A phenylalanine one place from the end of the chain stood out at this site on the Bacillaceae sporulation protein YabP. It sat in a loop, near strands rich in aspartate, and the binder facing it was a nanobody, numbered here sequentially along its chain.

The target sequence was: MQFDANGYKNERDRERDHELKLVNRRRMELTGVKDVDSFDTEEFLLQTTLGYLVVRGENLHMKNLNVEEGLLTIQGKIEAFSYIDDHQGNKGKGFLSKIFK

The starting nanobody was: QVQLVESGGGLVQAGGSLRLSCAASGITIRSYAMGWYRQAPGKERELVAGIIGLLGTTYYADSVKGRFTISRDNAKNTVYLQMNSLKPEDTAVYYCAARRGRFSPPEYWGQGTQVTVSS

Backbone model:
Amino acid sequence: MQFDANGYKNERDRERDHELKLVNRRRMELTGVKDVDSFDTEEFLLQTTLGYLVVRGENLHMKNLNVEEGLLTIQGKIEAFSYIDDHQGNKGKGFLSKIFK
Amino acid sequence: QVQLVESGGGLVQAGGSLRLSCAASGITIRSYAMGWYRQAPGKERELVAGIIGLLGTTYYADSVKGRFTISRDNAKNTVYLQMNSLKPEDTAVYYCAARRGRFSPPEYWGQGTQVTVSS
């Protein structure tokens, strides 16, 4: 955790860098993870500081989750991962339309 | 085999309260986005409230915000909807649903429980 020169820490903590390191397609190490919205052995849906991330694979398991530090490791066979971008702009739409549609 | 079983519906006077329960089996609710939906006769089904993520972030339709509270008990594998200050327009069949994946429709639905609010 770092403070900027003006003492603002909370927004910088919430805007942590999001990094994704894929090791041998068997381990994915992530930073900037805000929450794990859903998961099973074939799919993870993650909230990150840069948006939603879907990770698909086989025998996926969550490892080393640290929500305060925004850290997550997923182990298993990683087949694909995709960020969910808002191509049309989601101006004025509530979070419910994005999650529970 | 997955089952979602709603209970707690009934007849209540306007201004009253009810607590709905959704007992899940065959899934672990902690790993799903759980939601309450409702459908009044002749109307489209609408989302009422949702709870998602390991942190348990909650979301509400504008029409129920401040009056309804969604919660869950992961140990009992049960989701709740506390409904306060009920209005006749809250009359509907209430459904519990579980969602996997952001772009998929809800994967599992309960049978529904009737809530009737008399004026």
């Amino acid at each position: 955790m770092q403070f900027d020169a003006n003492g603002y820490k909370n927004e910088r903590d919430r805007e942590r860098d999001h990094e994704l390191k894929l090791v041998n397609r068997r381990r994915m190490e992530l930073t900037g993870v805000k929450d794990v919205d859903s998961f099973d052995t074939e799919e993870f849906l993650l909230q990150t500081t840069l948006g939603y991330l879907v990770v698909r694979g086989e025998n996926l398991h969550m490892k080393n989750l640290n929500v305060e530090e925004g850290l997550l490791t997923i182990q298993g066979k990683i087949e694909a991962f995709s960020y969910i971008d808002d191509h049309q702009g989601n101006k004025g739409k509530g979070f419910l339309s994005k999650i529970f549609k | 085999q997955v089952q979602l079983v709603e209970s707690g519906g009934g007849l209540v006077q306007a201004g009253g309260s009810l607590r709905l329960s959704c007992a899940a089996s065959g899934i672990t609710i902690r790993s799903y986005a759980m939601g309450w939906y409702r459908q009044a006769p002749g109307k489209e089904r609408e989302l009422v409230a949702g709870i998602i993520g390991l942190l348990g972030t909650t979301y509400y339709a504008d029409s129920v915000k401040g009056r309804f509270t969604i919660s869950r008990d992961n140990a009992k594998n049960t989701v709740y909807l506390q409904m306060n200050s009920l209005k006749p327009e809250d009359t509907a069949v209430y459904y519990c649903a579980a969602r996997r994946g952001r772009f998929s429709p809800p994967e599992y639905w309960g049978q529904g429980t009737q809530v009737t609010v008399s004026s």

All structures and effects on binding were computed, and none has been tested experimentally. That phenylalanine, target F100, initially lay against binder A33, L47, I52, Y59 and R99. Binder S31 and L54 made backbone hydrogen bonds with target F39 and V36. Each variant was built from the parent sequence, the best design up to that point.

The A33F and R100T edits seemed to hurt predicted binding. Binder A33 had touched target F100, and binder R100 had formed a salt bridge with target D40. The variant had no reliable placement on the target. Crowding by the new ring or loss of the charge could have been responsible.

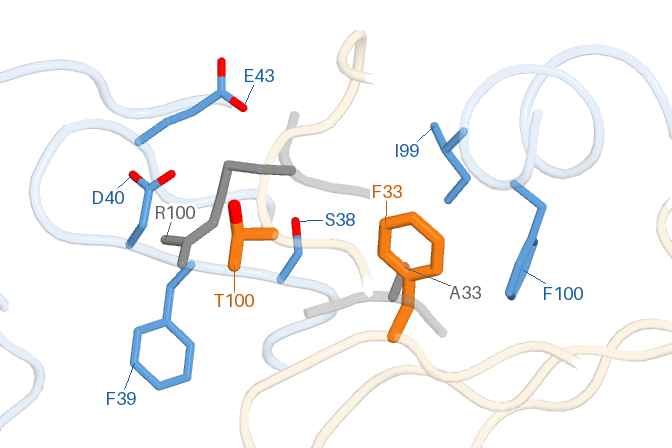
Edits R100T and A33F near target D40, E43 and F100, with old side chains gray, new ones orange and target residues blue. Throughout, dashed lines are the polar contacts of just the one model drawn; some don't hold up in repeat predictions, and the text doesn't count them.

The variant with I52E and L55T was expected to bind more weakly than the parent sequence. Binder I52 had rested against target D37, I99 and F100, and L55 against D35 and V67. No dependable complex emerged. Glutamate may have been repelled by the aspartates, although its effect was not separated from that of threonine.

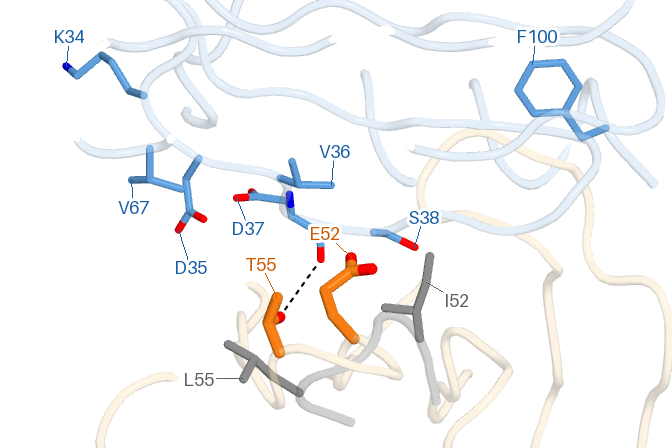
Edits I52E and L55T with target D35, D37, V67 and F100.

If tested, I52H, L55R, R99H and F103Y together should come out behind the parent sequence. Besides altering CDR2, they replaced CDR3 residues that had hydrogen-bonded to the backbone of target I99 and K101 (R99) and leaned on target I84 (F103). Histidine might have lacked arginine's reach, but the binding mode was uncertain and no single edit could be blamed.

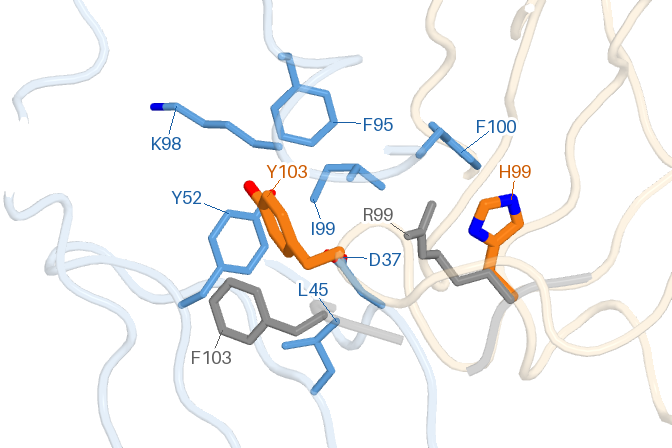
Edits F103Y and R99H, laid onto the parent's pose, with target Y52, I99 and F100.

The combination of S31W, I52R, G53S and L54F merited a look because it was predicted to impair binding. Every edit added bulk along the stretch from target D35 to F39, where binder S31 and L54 had paired with the backbone. The model found no convincing fit, perhaps because larger side chains held the backbones apart.

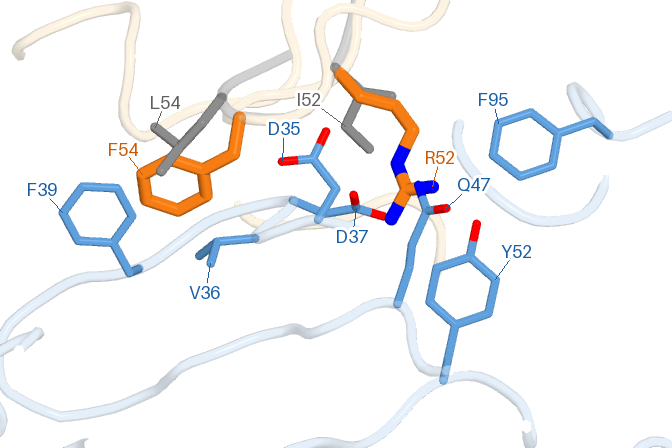
Edits L54F and I52R, laid onto the parent's pose, with target D35, V36, D37 and F39.

With G56L, modeled binding deteriorated relative to the parent sequence. Binder G56 had only grazed target D35, so lost contacts hardly explained why the variant could not be placed. Glycine may have allowed a CDR2 turn that leucine disfavored.

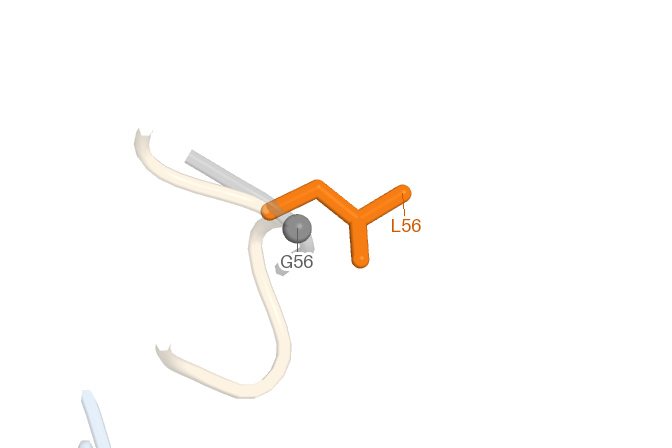
Edit G56L, with no target residue close enough to be drawn.

The R102K edit seemed to do nothing to predicted affinity. Lysine lay against target I84 as arginine had, suggesting that either long, positive side chain could serve.

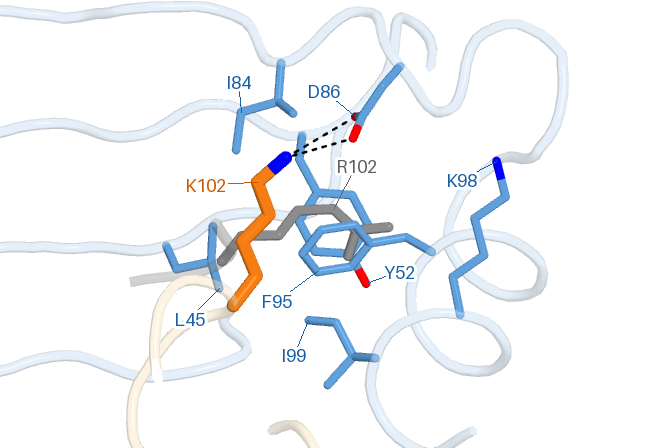
Edit R102K with target Y52, I84 and D86.

The L54S variant was expected to show weaker binding than the parent sequence. Binder L54 had nestled against target V36 and M62 while its backbone bonded to D35 and V36. Serine could in principle make the same backbone bonds, yet no trustworthy pose remained. The hydrophobic side chain probably helped anchor them.

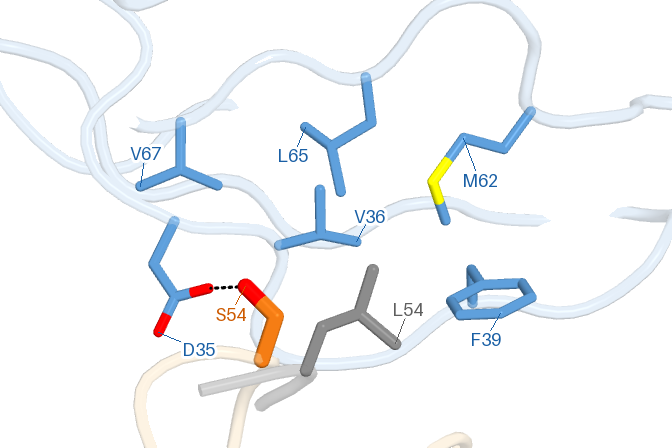
Edit L54S with target V36, M62, L65 and V67.

A variant combining M34N, L54S, R100K and P105E should likewise trail the parent sequence in a test. Binder M34 had scarcely reached target F100, P105 had no lasting contact, and lysine preserved the charge that had faced target D40. The complex was again unresolved. Since L54S had been unfavorable alone, little could be learned about the other edits.

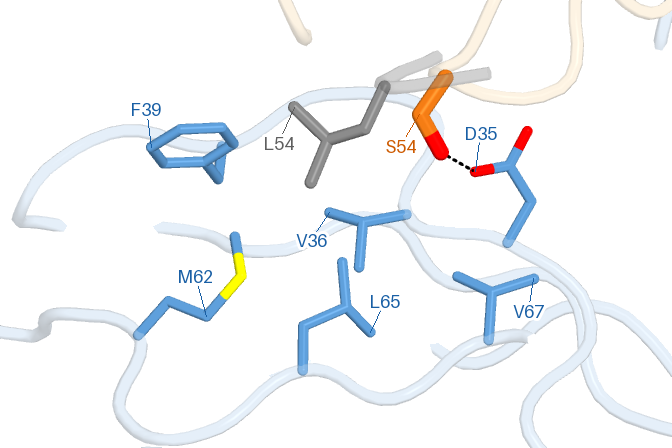
Edit L54S in the combined variant, with target V36, F39 and M62.

Y32W was informative because it left predicted binding about where it was. Binder Y32 had brushed target D37, and tryptophan found no stable partner. Elsewhere, binder R100 gained a backbone bond to target S38, and R102 and F103 engaged target Y52. These gains apparently offset the packing lost by binder A33, I52 and R100.

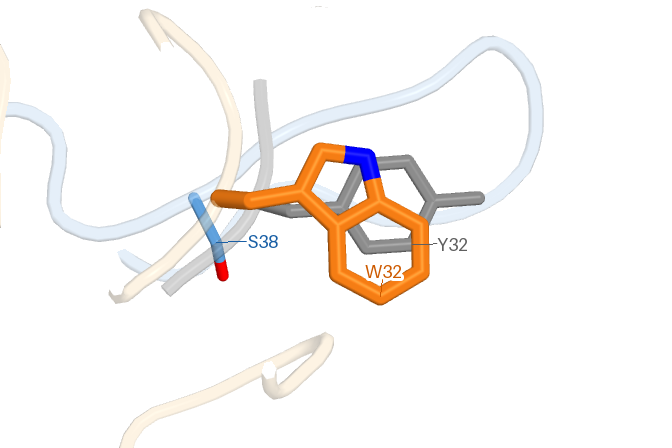
Edit Y32W beside target S38.

For T57I, computed binding fell below that of the parent sequence. Binder T57 had made only glancing contact with target D35, and the variant's position was indeterminate. The contacts offered no clear explanation, though the hydroxyl may have supported CDR2.

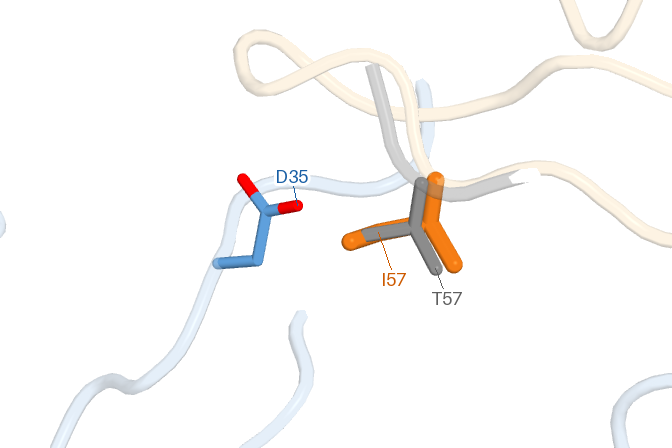
Edit T57I beside target D35.

The I29V edit seemed to help predicted binding greatly, and it entered the parent sequence. Neither residue at this CDR1 position touched the target consistently. However, binder Y32 gained a hydrogen bond to target D40, and the backbone of G101 gained one to target S38. Binder R100 lost packing against D40 and added a salt bridge to target E42. Removing one methyl group presumably let the loops settle differently.

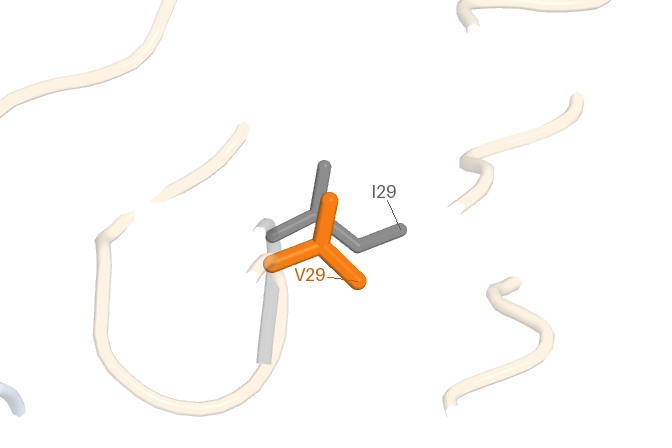
Edit I29V, with no target residue close enough to be drawn.

The variant carrying Y32R and L55R was expected to bind more strongly than the parent sequence, and both edits were kept. Binder R32 replaced tyrosine's hydrogen bond to target D40 with a salt bridge and also reached the backbone of F39. Binder R55 retained leucine's contacts with target D35 and V67 while adding hydrogen bonds to the backbone of K34 and V67. Arginine plausibly suited this acidic surface by offering a long stem for packing and a charged tip for bonding.

The pose shifted, with binder A33 and Y37 losing their contacts with target F100, and R99 gaining packing against target I99. Neither edit could be credited alone, and L55R had already appeared in an unfavorable combination.

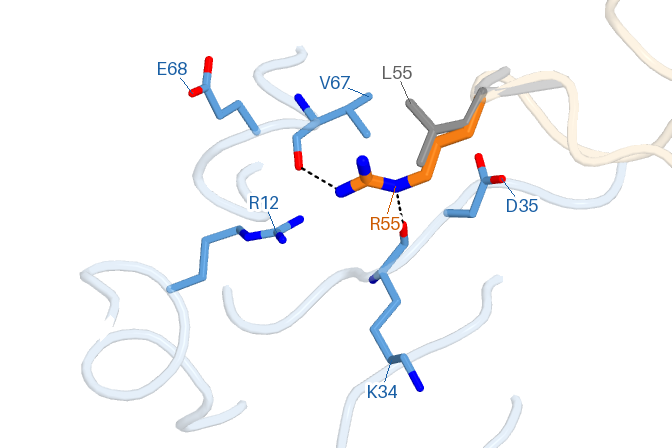
Edit L55R with target K34, D35, V67 and E68.

If tested, G53L should come out far behind the parent sequence. Binder G53 had skimmed target D35, V36 and D37, right beside the backbone pairing of L54. No credible complex was obtained. Leucine probably lacked room or distorted the turn, a reading consistent with the earlier variant containing G53S.

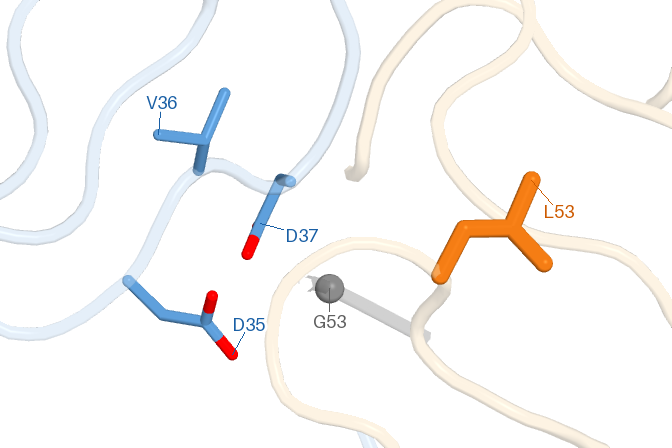
Edit G53L, laid onto the parent's pose, with target D35, V36 and D37.

R30L, G35I, I52K and R100K together deserved attention because they improved predicted binding, and all were carried forward. Binder position 30 still only grazed target F39, and position 35 still had no persistent contact. Binder K52 gave up isoleucine's packing on target D37 and hovered near D35 and D37, where its charge may have been welcome. Binder K100 kept the backbone bond to target S38 and the salt bridge to E43, lost the bridge to D40, and moved its packing from E43 to S38.

The pose moved again, bringing binder L54 against target V67 and shifting R99 from target I99 to F100. The benefit could not be assigned to one edit, particularly as arginine at binder position 52, also positive, had featured in an unfavorable variant.

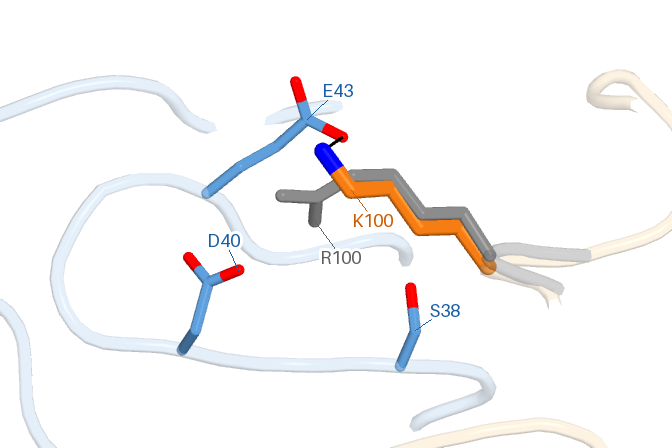
Edit R100K with target S38, D40 and E43.

With S31P, R55H, R102G and F103M, modeled binding deteriorated sharply, leaving no well-defined complex. Proline removed a backbone hydrogen-bond donor where the binder met target F39, and histidine shortened the reach toward target K34 and V67. Glycine could not maintain the salt bridge that binder R102 now made with target D86. Methionine replaced a ring seated against target Y52, I84 and I99. Any of these could have contributed.

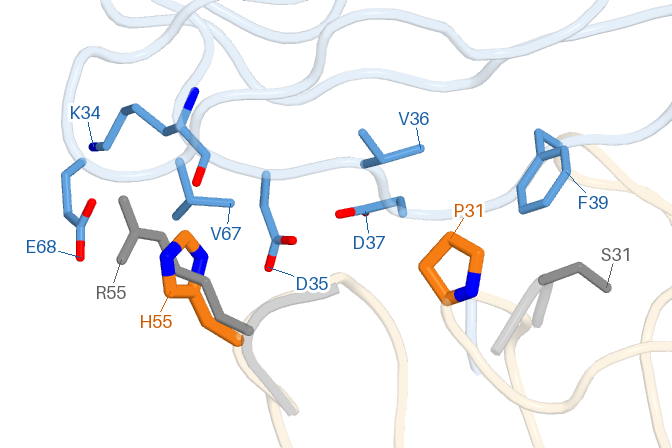
Edits R55H and S31P with target K34, D35, F39 and V67.

The R102K and P105T edits seemed to make no difference to predicted binding and were not retained. Binder K102 packed against target L45 and Y52 but lacked arginine's salt bridge to D86 and backbone pairing with F100. Binder T105 lost proline's contact with target F100, and R99 released target K101. New packing between binder K52 and target F100 may have partly compensated.

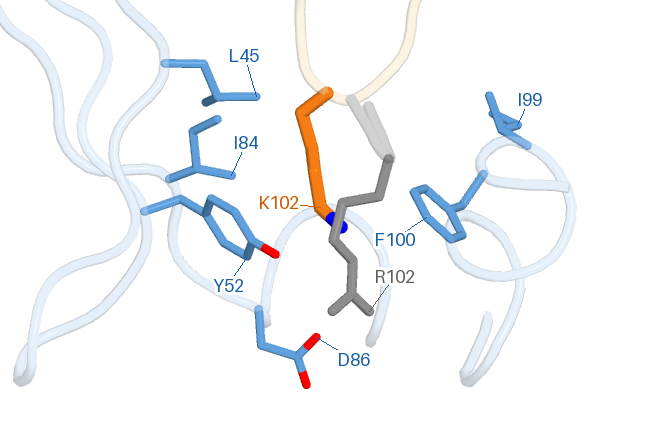
Edit R102K with target L45, Y52, D86 and F100.

The best design therefore carried I29V, R30L, Y32R, G35I, I52K, L55R and R100K. Its interface was modeled with confidence, and it was predicted to bind far better than the starting nanobody.

Its sequence was: QVQLVESGGGLVQAGGSLRLSCAASGITVLSRAMIWYRQAPGKERELVAGIKGLRGTTYYADSVKGRFTISRDNAKNTVYLQMNSLKPEDTAVYYCAARKGRFSPPEYWGQGTQVTVSS

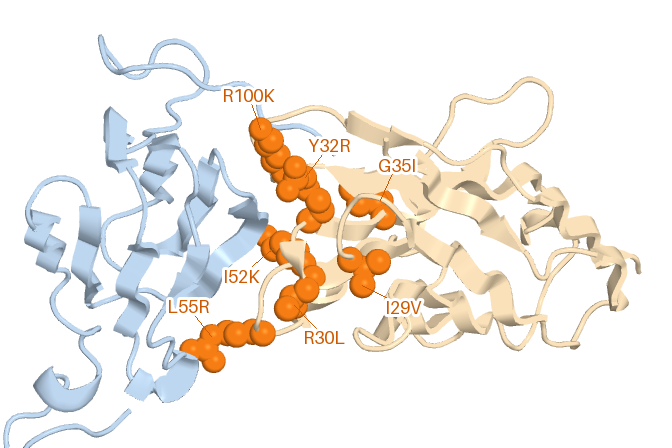
The whole final complex, with the target pale blue, the binder pale orange and side chains that differ from the start as orange spheres.

The predictions favored a binder that paired its backbone with target D35, V36, S38 and F39, through positions 54, 55, 100 and 31. Leucine at binder position 54 covered the hydrophobic patch of target V36, M62, L65 and V67, with glycines at 53 and 56 flanking it. Long, positive side chains lined the polar surface: binder R32 at target D40, K100 at E43, and R55 along D35 and the neighboring backbone. Binder R99 held the target's tail at F100 and K101, while F103 supplied a ring against target Y52, I84 and I99. Position 102 accepted arginine or lysine, and valine was preferred to isoleucine at 29 despite lying off the interface.

The clearest things to avoid were leucine in place of either CDR2 glycine, serine at binder position 54 and isoleucine at 57. Bulk at 31 or 33, proline at 31, glutamate at 52 and loss of the arginine at 99 were also suspect, although these were disfavored only in combination with other edits.